User: The target is acylphosphatase from Candidatus Gottesmanbacteria.

Target sequence: MDKSIKRVHVYISGEVTGVGFRSWTLHNARKLGLIGWVKNTADSKVEAVFEGVKDRLCNMIKKCKKGPEVSFVESVDEQWQEAKGEFQTFEIRS

Starting minibinder sequence: QNLEAMSPEQLQALLLQLLEQNGLPASDADYYRMRYQDYRSGDISEFTFRRYARKAIERLQAGDFTEEVDDEARRRFRAARRRQQQ

The predicted pose of the binder on its target:
């Protein structure tokens, strides 16, 4: 049950750009064994896709609700999906 | 002490020294090295790096070793909302 691979697409709003959010996300996703990507959006949000085991994804989302220390996260919008292992690593996209 | 007068390099050195002196795990040091690399690569400004470094140094000097996405910060948010997911 917890072994199924899932995908979550998130939009993170707040004071989240220019604060090292993408590198923080890369670091934490890799520690949790997640693959996918993170980027800044044109409207000053952080957008990410994570794929992995559901428990690890839930942990990552919990972390995103806090963010790196000087950030201020107002909300995390989550869209849960099935995954097919589309990614090989976790990357920062520009 | 005058943290505002220190260069980014000096702040980083002090921060790593405080982590070592207080016996904090390697994962904490890795986090702060990542922040310095963000500054060196230009992903964050010198101003933003200085805010990260000062805040970290001040917390460590005050004995707050739970900076990395810690239970205390999570407890504060959950207390405000009392939204139990457990």
């Amino acid at each position: 049950m917890d072994k199924s691979i899932k995908r979550v697409h998130v939009y993170i709003s707040g004071e989240v750009t220019g604060v090292g959010f993408r590198s923080w996300t890369l670091h934490n996703a890799r520690k949790l064994g997640l693959i996918g990507w993170v980027k800044n959006t044109a409207d000053s949000k952080v957008e990410a896709v994570f794929e992995g085991v559901k428990d690890r994804l839930c942990n990552m989302i919990k972390k995103c609700k806090k963010g790196p220390e000087v950030s201020f996260v107002e909300s995390v919008d989550e869209q849960w999906q099935e995954a097919k292992g589309e990614f090989q690593t976790f990357e920062i996209r520009s | 002490q005058n943290l505002e007068a220190m260069s980014p390099e000096q702040l980083q050195a002090l921060l790593l020294q405080l982590l070592e002196q207080n016996g904090l795990p390697a994962s904490d040091a890795d986090y702060y090295r990542m922040r310095y690399q963000d500054y060196r690569s230009g992903d964050i400004s010198e101003f933003t790096f200085r805010r990260y470094a000062r805040k970290a140094i001040e917390r460590l000097q005050a004995g707050d070793f739970t900076e990395e996405v810690d239970d205390e910060a999570r407890r504060r948010f959950r207390a405000a909302r009392r939204r139990q997911q457990q």

Expert: All structures and binding effects here are computed estimates that only experiments could confirm.

User: What does the binder mutation F77R do?

Expert: It is expected to help, and this candidate becomes the current lead. Neither Phe77 nor Arg77, in helix 4, holds a steady contact with the target, so the cause is unclear. The binder shifts: its Tyr32 gains a hydrogen bond to target Glu69 and its Arg51 settles against target Val70, while its Arg35 loses a hydrogen bond to the target's Gly20 backbone.

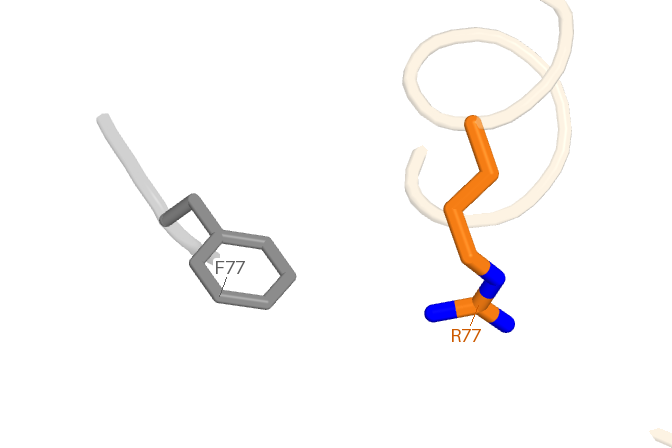
F77R is shown with the old binder laid onto the new pose, the old side chain gray and the new one orange; target residues, blue in close-ups, are too distant to appear. Each close-up shows one of several predicted models, with close polar atoms joined by dashes; the description keeps to bonds found in a majority of the models.

User: What about adding R35K and Q85M?

Expert: Predicted affinity decreases, so both are dropped. In helix 2, Lys35 keeps the hydrogen bond to target Ser23 and adds one to the Gly20 backbone, but gives up the arginine's packing against target Trp24 as the binder moves. Position 85, in helix 4, has no lasting contact either way. The lost packing may matter, though neither mutation is tested alone.

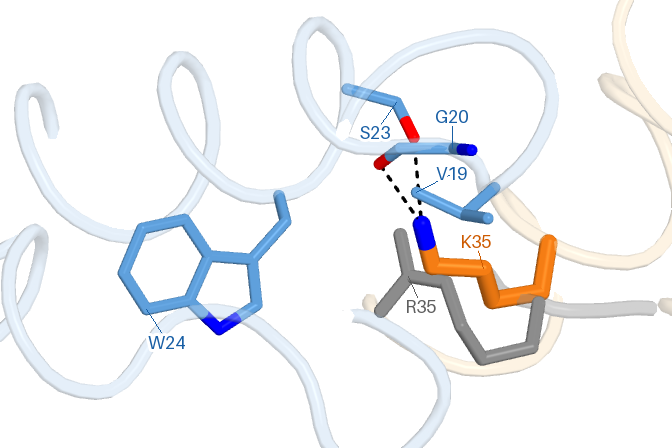
R35K is shown with target Val19, Gly20, Ser23 and Trp24.

User: How does R51F fare?

Expert: It is predicted to boost binding and is kept. Arg51, in helix 3, lies against target Val70, whereas Phe51 covers both Val70 and Glu69. An aromatic ring plausibly suits the valine and the glutamate's carbon stem. The binder also resettles, gaining packing against target Val19 and Leu26 while losing hydrogen bonds from its own Tyr32 and Arg35.

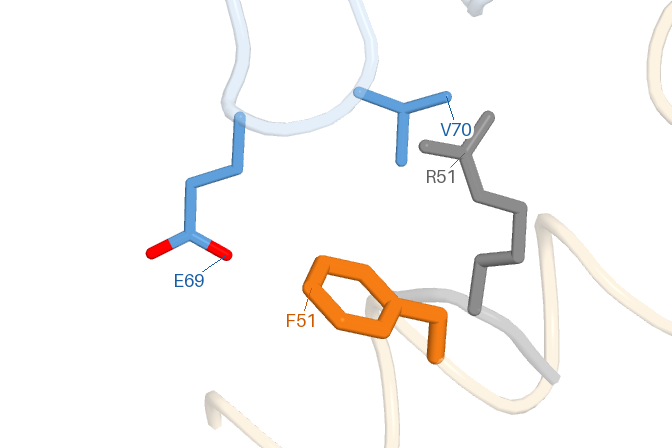
R51F is shown beside target Glu69 and Val70.

User: And R35I?

Expert: This candidate is expected to be a stronger binder and becomes the current lead. By now Arg35 only grazes target Trp24 and Pro68, and Ile35 merely brushes target Gly20 and Ser23. The benefit may be indirect, since the binder repositions and its Lys55 forms a salt bridge with target Glu69.

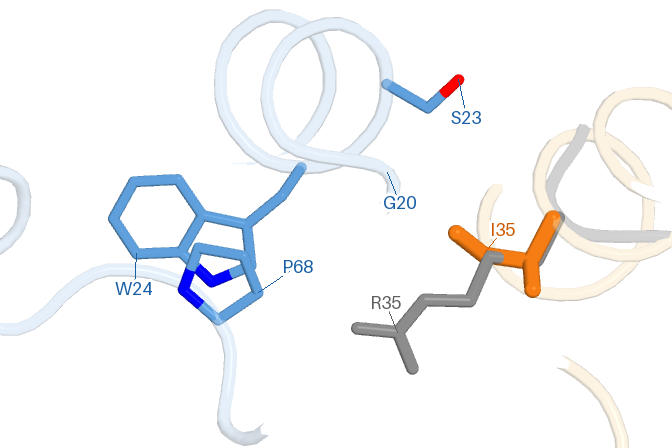
R35I is shown among target Gly20, Ser23, Trp24 and Pro68.

User: What happens with D28V and K55R together?

Expert: Predicted affinity increases, and both carry forward. In helix 2, Asp28 skims target His27 and Lys31, and Val28 skims only His27. In helix 3, Arg55 retains the salt bridge to target Glu69 and also packs against it. As the pose adjusts, binder Glu67, Val69 and Arg74 gain contacts with target His27, Glu69 and Lys66, respectively. Arginine's broad charged end may fit better, but the credit belongs to the pair.

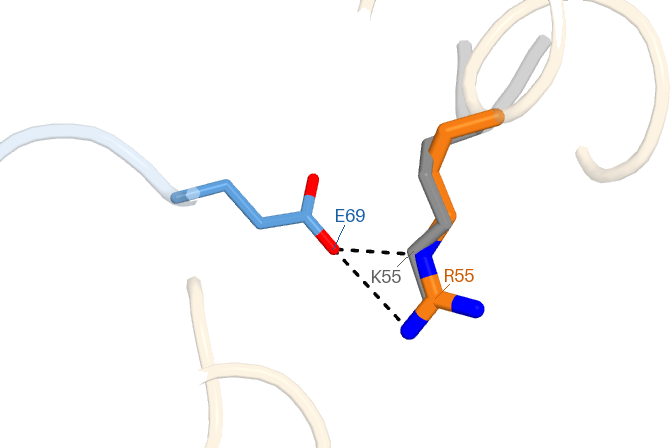
K55R is shown with target Glu69.

User: What does Y52N do to the current lead?

Expert: It is expected to hurt, so Tyr52 stays. This helix 3 tyrosine hydrogen-bonds to the target's Val19 backbone and rests against Val70. Asn52 maintains neither contact, probably because it is too short. A new salt bridge from binder Arg82 to target Glu15 apparently does not compensate.

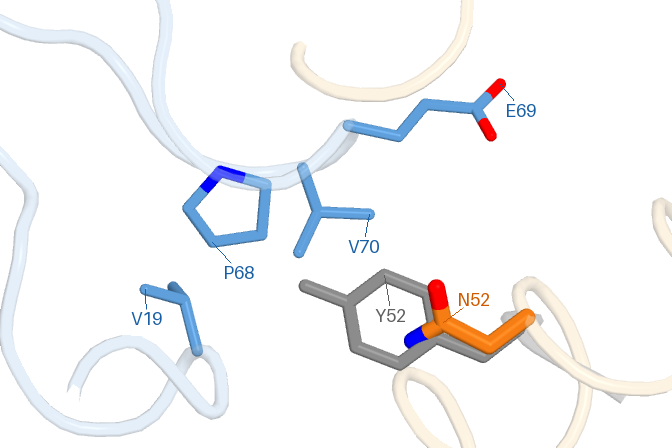
Y52N is shown with target Val19, Pro68, Glu69 and Val70.

User: And Y52I at the same position?

Expert: Predicted affinity is essentially unchanged, and the current lead stands. Ile52 loses the hydrogen bond to target Val19 but still packs against Val70. Set beside the asparagine result, this suggests that nonpolar contact matters more here than the hydrogen bond.

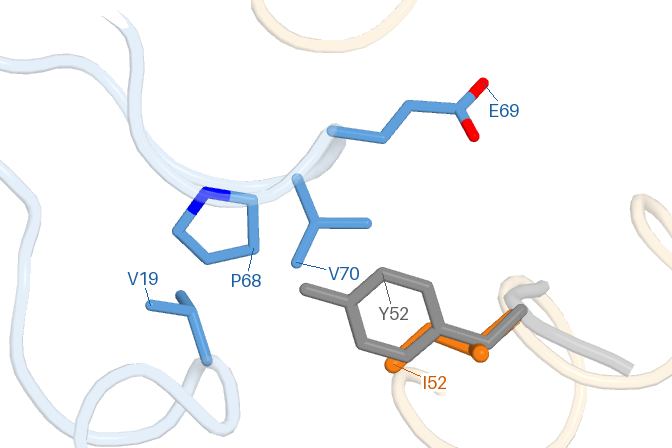
Y52I is shown near target Val19, Pro68, Glu69 and Val70.

User: What about Y52W with R74T?

Expert: The pair is predicted to diminish binding sharply and is discarded. In the current lead, Tyr52 engages target Val19 and Val70, while Arg74 in helix 4 hydrogen-bonds to the backbones of target Lys66 and Ser71. The candidate cannot be placed reliably on the target, so its contacts are unknown. Tryptophan may be too bulky, threonine too short, or both.

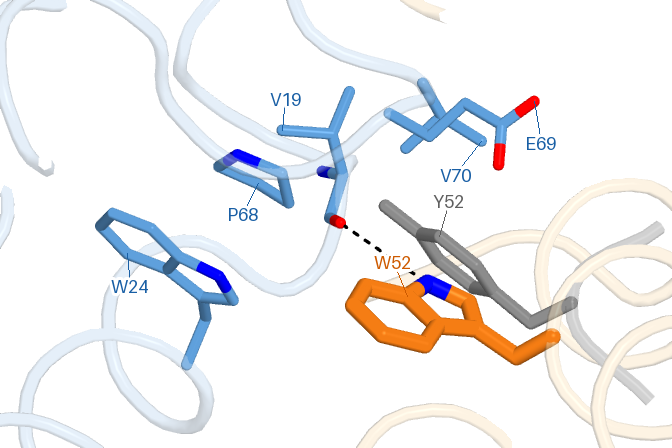
Y52W is shown with target Val19, Trp24, Pro68, Glu69 and Val70.

User: How does F51N compare?

Expert: This candidate is expected to be a weaker binder, so Phe51 remains. Asn51 still touches target Val70, but a small polar amide is probably a poorer partner for valine than a phenyl ring is. Binder Arg77 also stops packing against target Glu69.

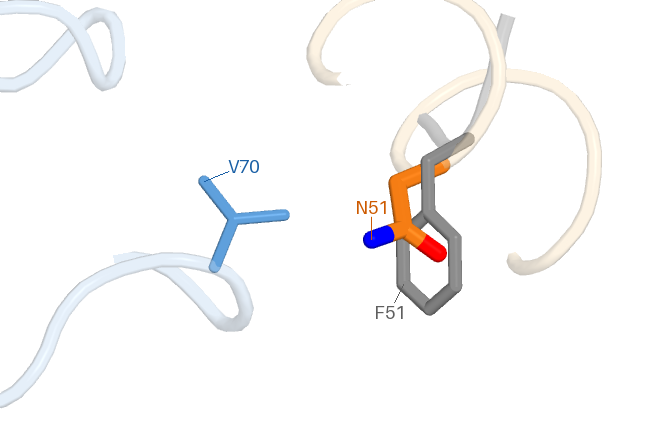
F51N is shown next to target Val70.

User: What is the effect of R81E?

Expert: It is expected to make little difference and is not adopted. Arg81, in helix 4, forms a salt bridge with target Glu15, whereas Glu81 finds no steady partner. Binder Arg77 also loses its packing and salt bridge with target Glu69. These charge pairs seem dispensable, as solvent-exposed ones often are.

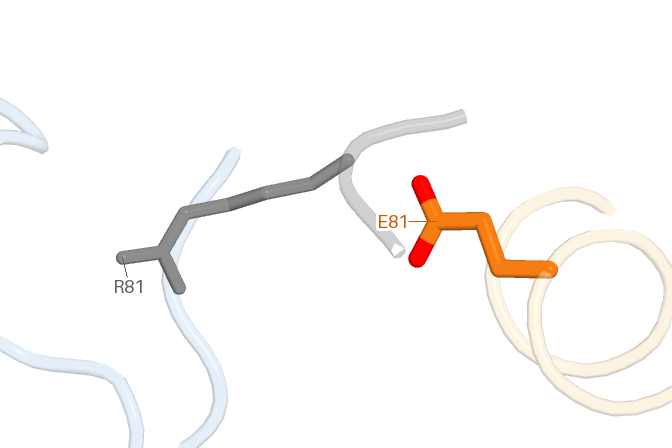
R81E is shown with the old binder laid onto the new pose and no target residue near enough to draw.

User: And M34Q?

Expert: Predicted affinity decreases, and Met34 is retained. From helix 2, the methionine leans on target Leu26, while Gln34 lies against target Ser23 instead. The likely cost is giving up a hydrophobic pairing with the target's helix.

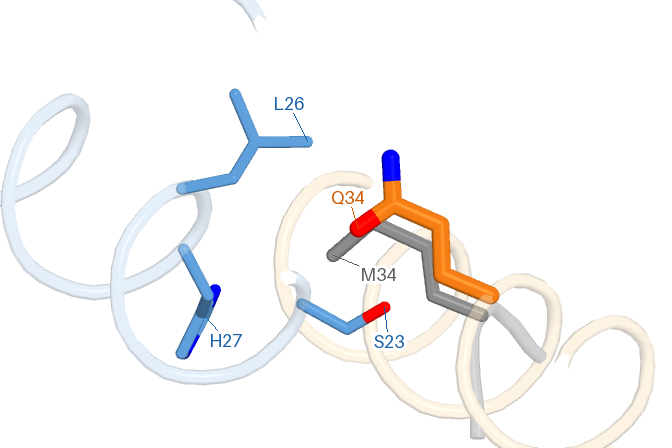
M34Q is shown with target Ser23, Leu26 and His27.

User: What do R74K and R77F do together?

Expert: They are predicted to boost binding, and this candidate takes over as the current lead. Lys74 keeps the arginine's hydrogen bonds to the backbones of target Lys66 and Ser71, adds others to the Pro68 backbone and Ser71 side chain, and packs against Glu69 as well as Lys66. Position 77 returns to its starting phenylalanine, exchanging a salt bridge with target Glu69 for packing against Val70. Binder Tyr52 and Val69 also reach target Pro68. Lysine's compact tip may nest better in this loop, though the two mutations' shares cannot be separated.

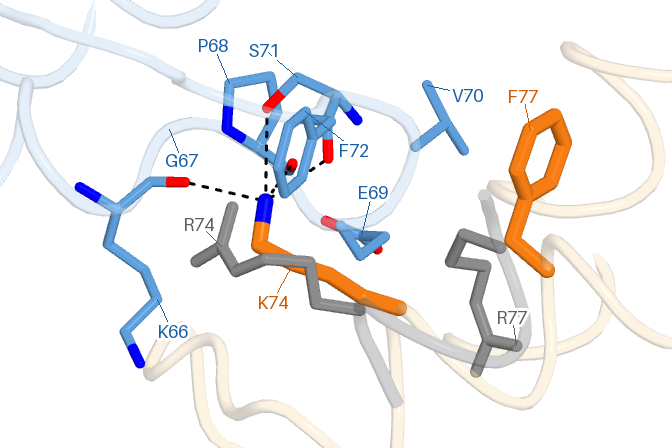
R74K and R77F are shown along the target stretch from Lys66 to Phe72.

User: What about D43Q with F77I?

Expert: Predicted affinity decreases steeply, so neither is kept. The binder's loop residue Asp43 has a salt bridge with target Arg22, which Gln43 reduces to a hydrogen bond. Ile77 still meets target Val70, as Phe77 does, and the binder shifts. Losing the charge pair or the ring's broad surface could be responsible, but this candidate cannot distinguish them.

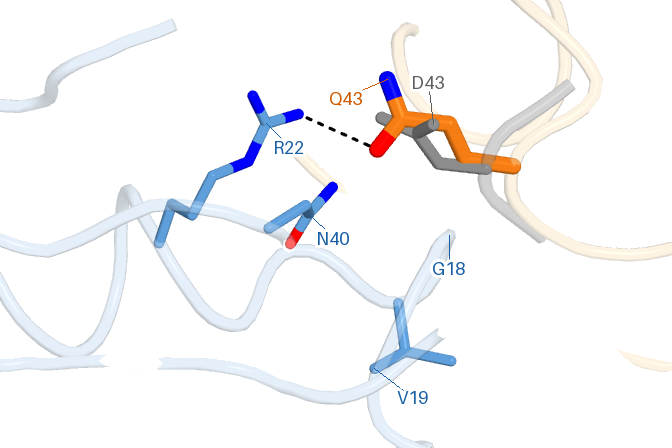
D43Q is shown with target Gly18, Val19, Arg22 and Asn40, with the old binder laid onto the new pose.

User: What does K74V do on its own?

Expert: It is expected to hurt badly, and Lys74 stays. Val74 retains only packing against target Glu69, with no hydrogen bonds to Lys66, Pro68 or Ser71, and binder Tyr52 loses touch with target Pro68. Valine's side chain is short and cannot donate hydrogen bonds, so this single mutation points to the lysine as an anchor.

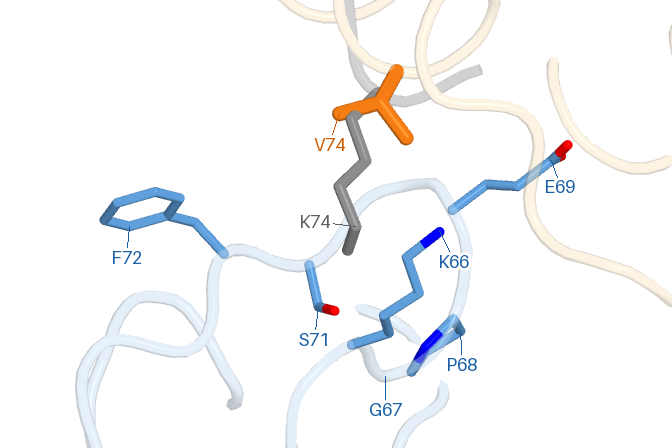
K74V is shown with target Lys66, Gly67, Pro68, Glu69, Ser71 and Phe72.

User: How does I44F turn out?

Expert: It is predicted to diminish binding and is set aside. Ile44, in a binder loop, sits against target Val19, while Phe44 spreads over Gly18, Val19, Gly20 and Val70. However, binder Tyr52 loses its hydrogen bond to target Val19, and binder Phe51 comes away from target Glu69. The larger ring seems to gain contact at its neighbors' expense.

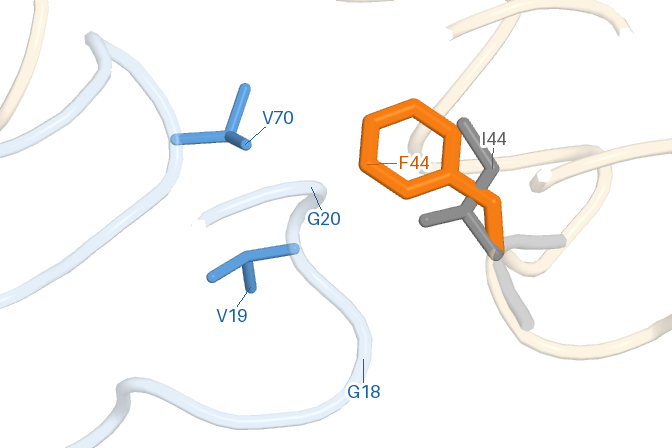
I44F is shown among target Gly18, Val19, Gly20 and Val70.

User: And Y52R?

Expert: A weaker binder is expected, so the current lead holds. Arg52 preserves the contacts with target Val19 and Val70 and adds a salt bridge to Glu69, but lacks the tyrosine's packing against Pro68 and Glu69. Together with the isoleucine and asparagine results, this suggests that the site prefers nonpolar surface to added polarity or charge.

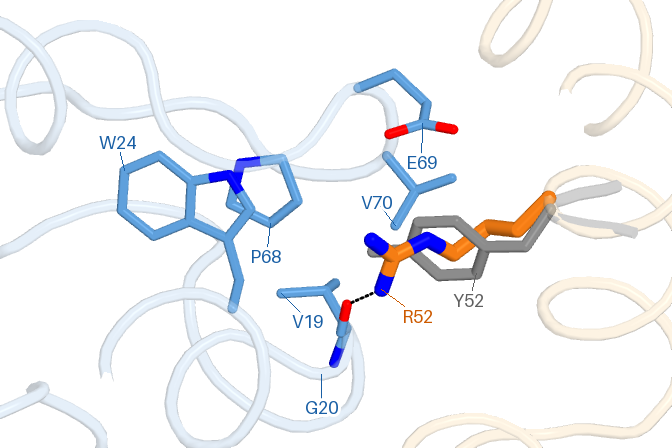
Y52R is shown with target Val19, Gly20, Trp24, Pro68, Glu69 and Val70.

User: What happens with E67R and K74E?

Expert: This candidate is expected to be a far weaker binder and is rejected. The binder's loop residue Glu67 hydrogen-bonds to target His27 and forms a salt bridge with Lys31, while binder Lys74 grips the target's loop around Pro68. Neither Arg67 nor Glu74 keeps a stable contact. Both charge reversals look unfavorable, putting arginine near a lysine and glutamate near backbone oxygens, although their separate costs are unresolved.

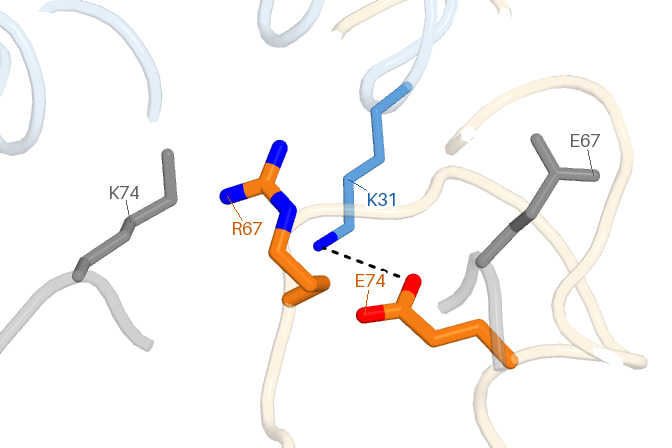
K74E and E67R are shown with target Lys31, with the old binder laid onto the new pose.

User: What about V69F?

Expert: Predicted affinity decreases, so the binder keeps Val69. This loop residue nestles against target Lys66, Pro68 and Glu69, whereas Phe69 reaches only Glu69. Binder Tyr52 and Lys74 lose packing too, suggesting that the ring is too large for the space.

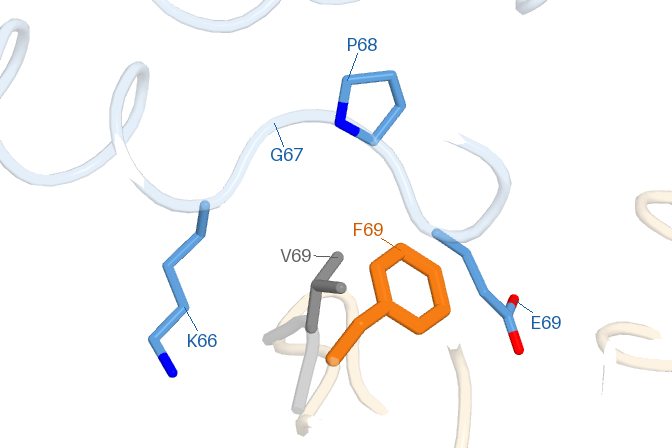
V69F is shown beside target Lys66, Gly67, Pro68 and Glu69.

User: How does E67Y fare?

Expert: It is expected to hurt and is not carried forward. Tyr67 makes no persistent contact, forfeiting the glutamate's hydrogen bond and packing with target His27 and its salt bridge with target Lys31. An acidic side chain appears better matched to that part of the target's helix.

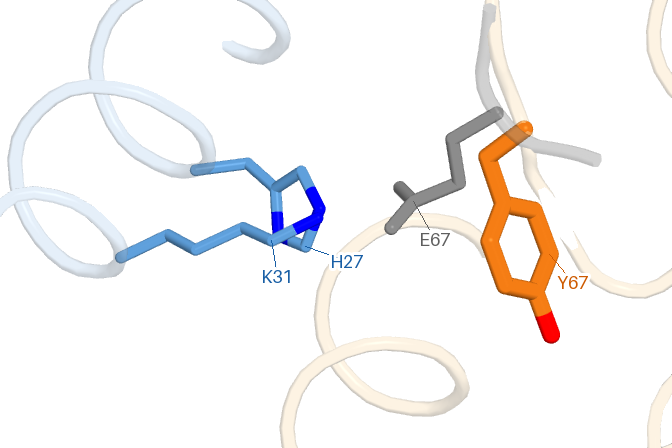
E67Y is shown with target His27 and Lys31.

User: Which candidate is best overall?

Expert: The one produced by R74K and R77F, which is expected to be a far stronger binder than the start and has a confidently predicted interface. It differs from the start by D28V, R35I, R51F, K55R and R74K, with position 77 back at phenylalanine.

Final sequence: QNLEAMSPEQLQALLLQLLEQNGLPASVADYYRMIYQDYRSGDISEFTFRFYARRAIERLQAGDFTEEVDDEAKRRFRAARRRQQQ

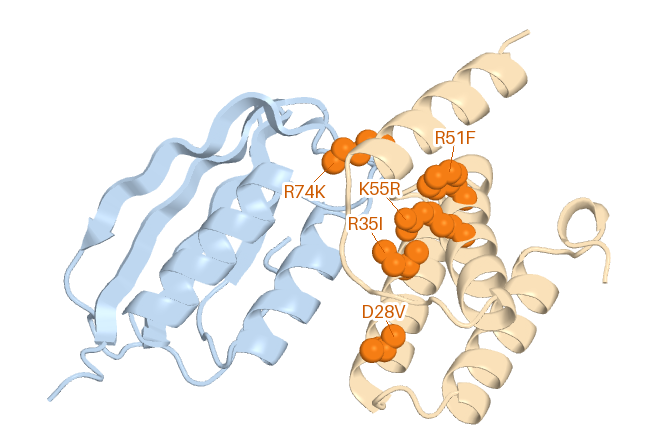
The whole final complex is shown with the target pale blue, the binder pale orange and the side chains that differ from the start as orange spheres.

User: What does this target want from a binder?

Expert: The predictions favor a close fit around the target's stretch from Lys66 to Ser71. On the binder, that means a long hydrogen-bond donor such as lysine at 74, a compact nonpolar residue at 69, and a positive side chain at 55 to meet target Glu69. Target Val70 is best served by nonpolar surface, with phenylalanine at binder position 51 and tyrosine at 52, where isoleucine does about as well in an earlier lead. Binder Phe77 joins this patch, although its value seems to depend on context, since arginine is preferred there in the starting design.

Along the target's helix, the predictions favor binder Met34 against target Leu26 and an acidic residue at binder position 67 facing target His27 and Lys31. Binder Asp43 opposite target Arg22 may also matter, though it is never changed alone. Isoleucine is favored at binder position 44, beside target Val19, and at 35, where it makes little direct contact.

The predictions argue against bulky rings at binder positions 44 and 69, polar amides at 34, 51 and 52, arginine at 52, removing the acid at 67, and a short nonpolar or acidic residue at 74. Extra contacts or a new salt bridge are not expected to help when they come at the cost of the surrounding fit.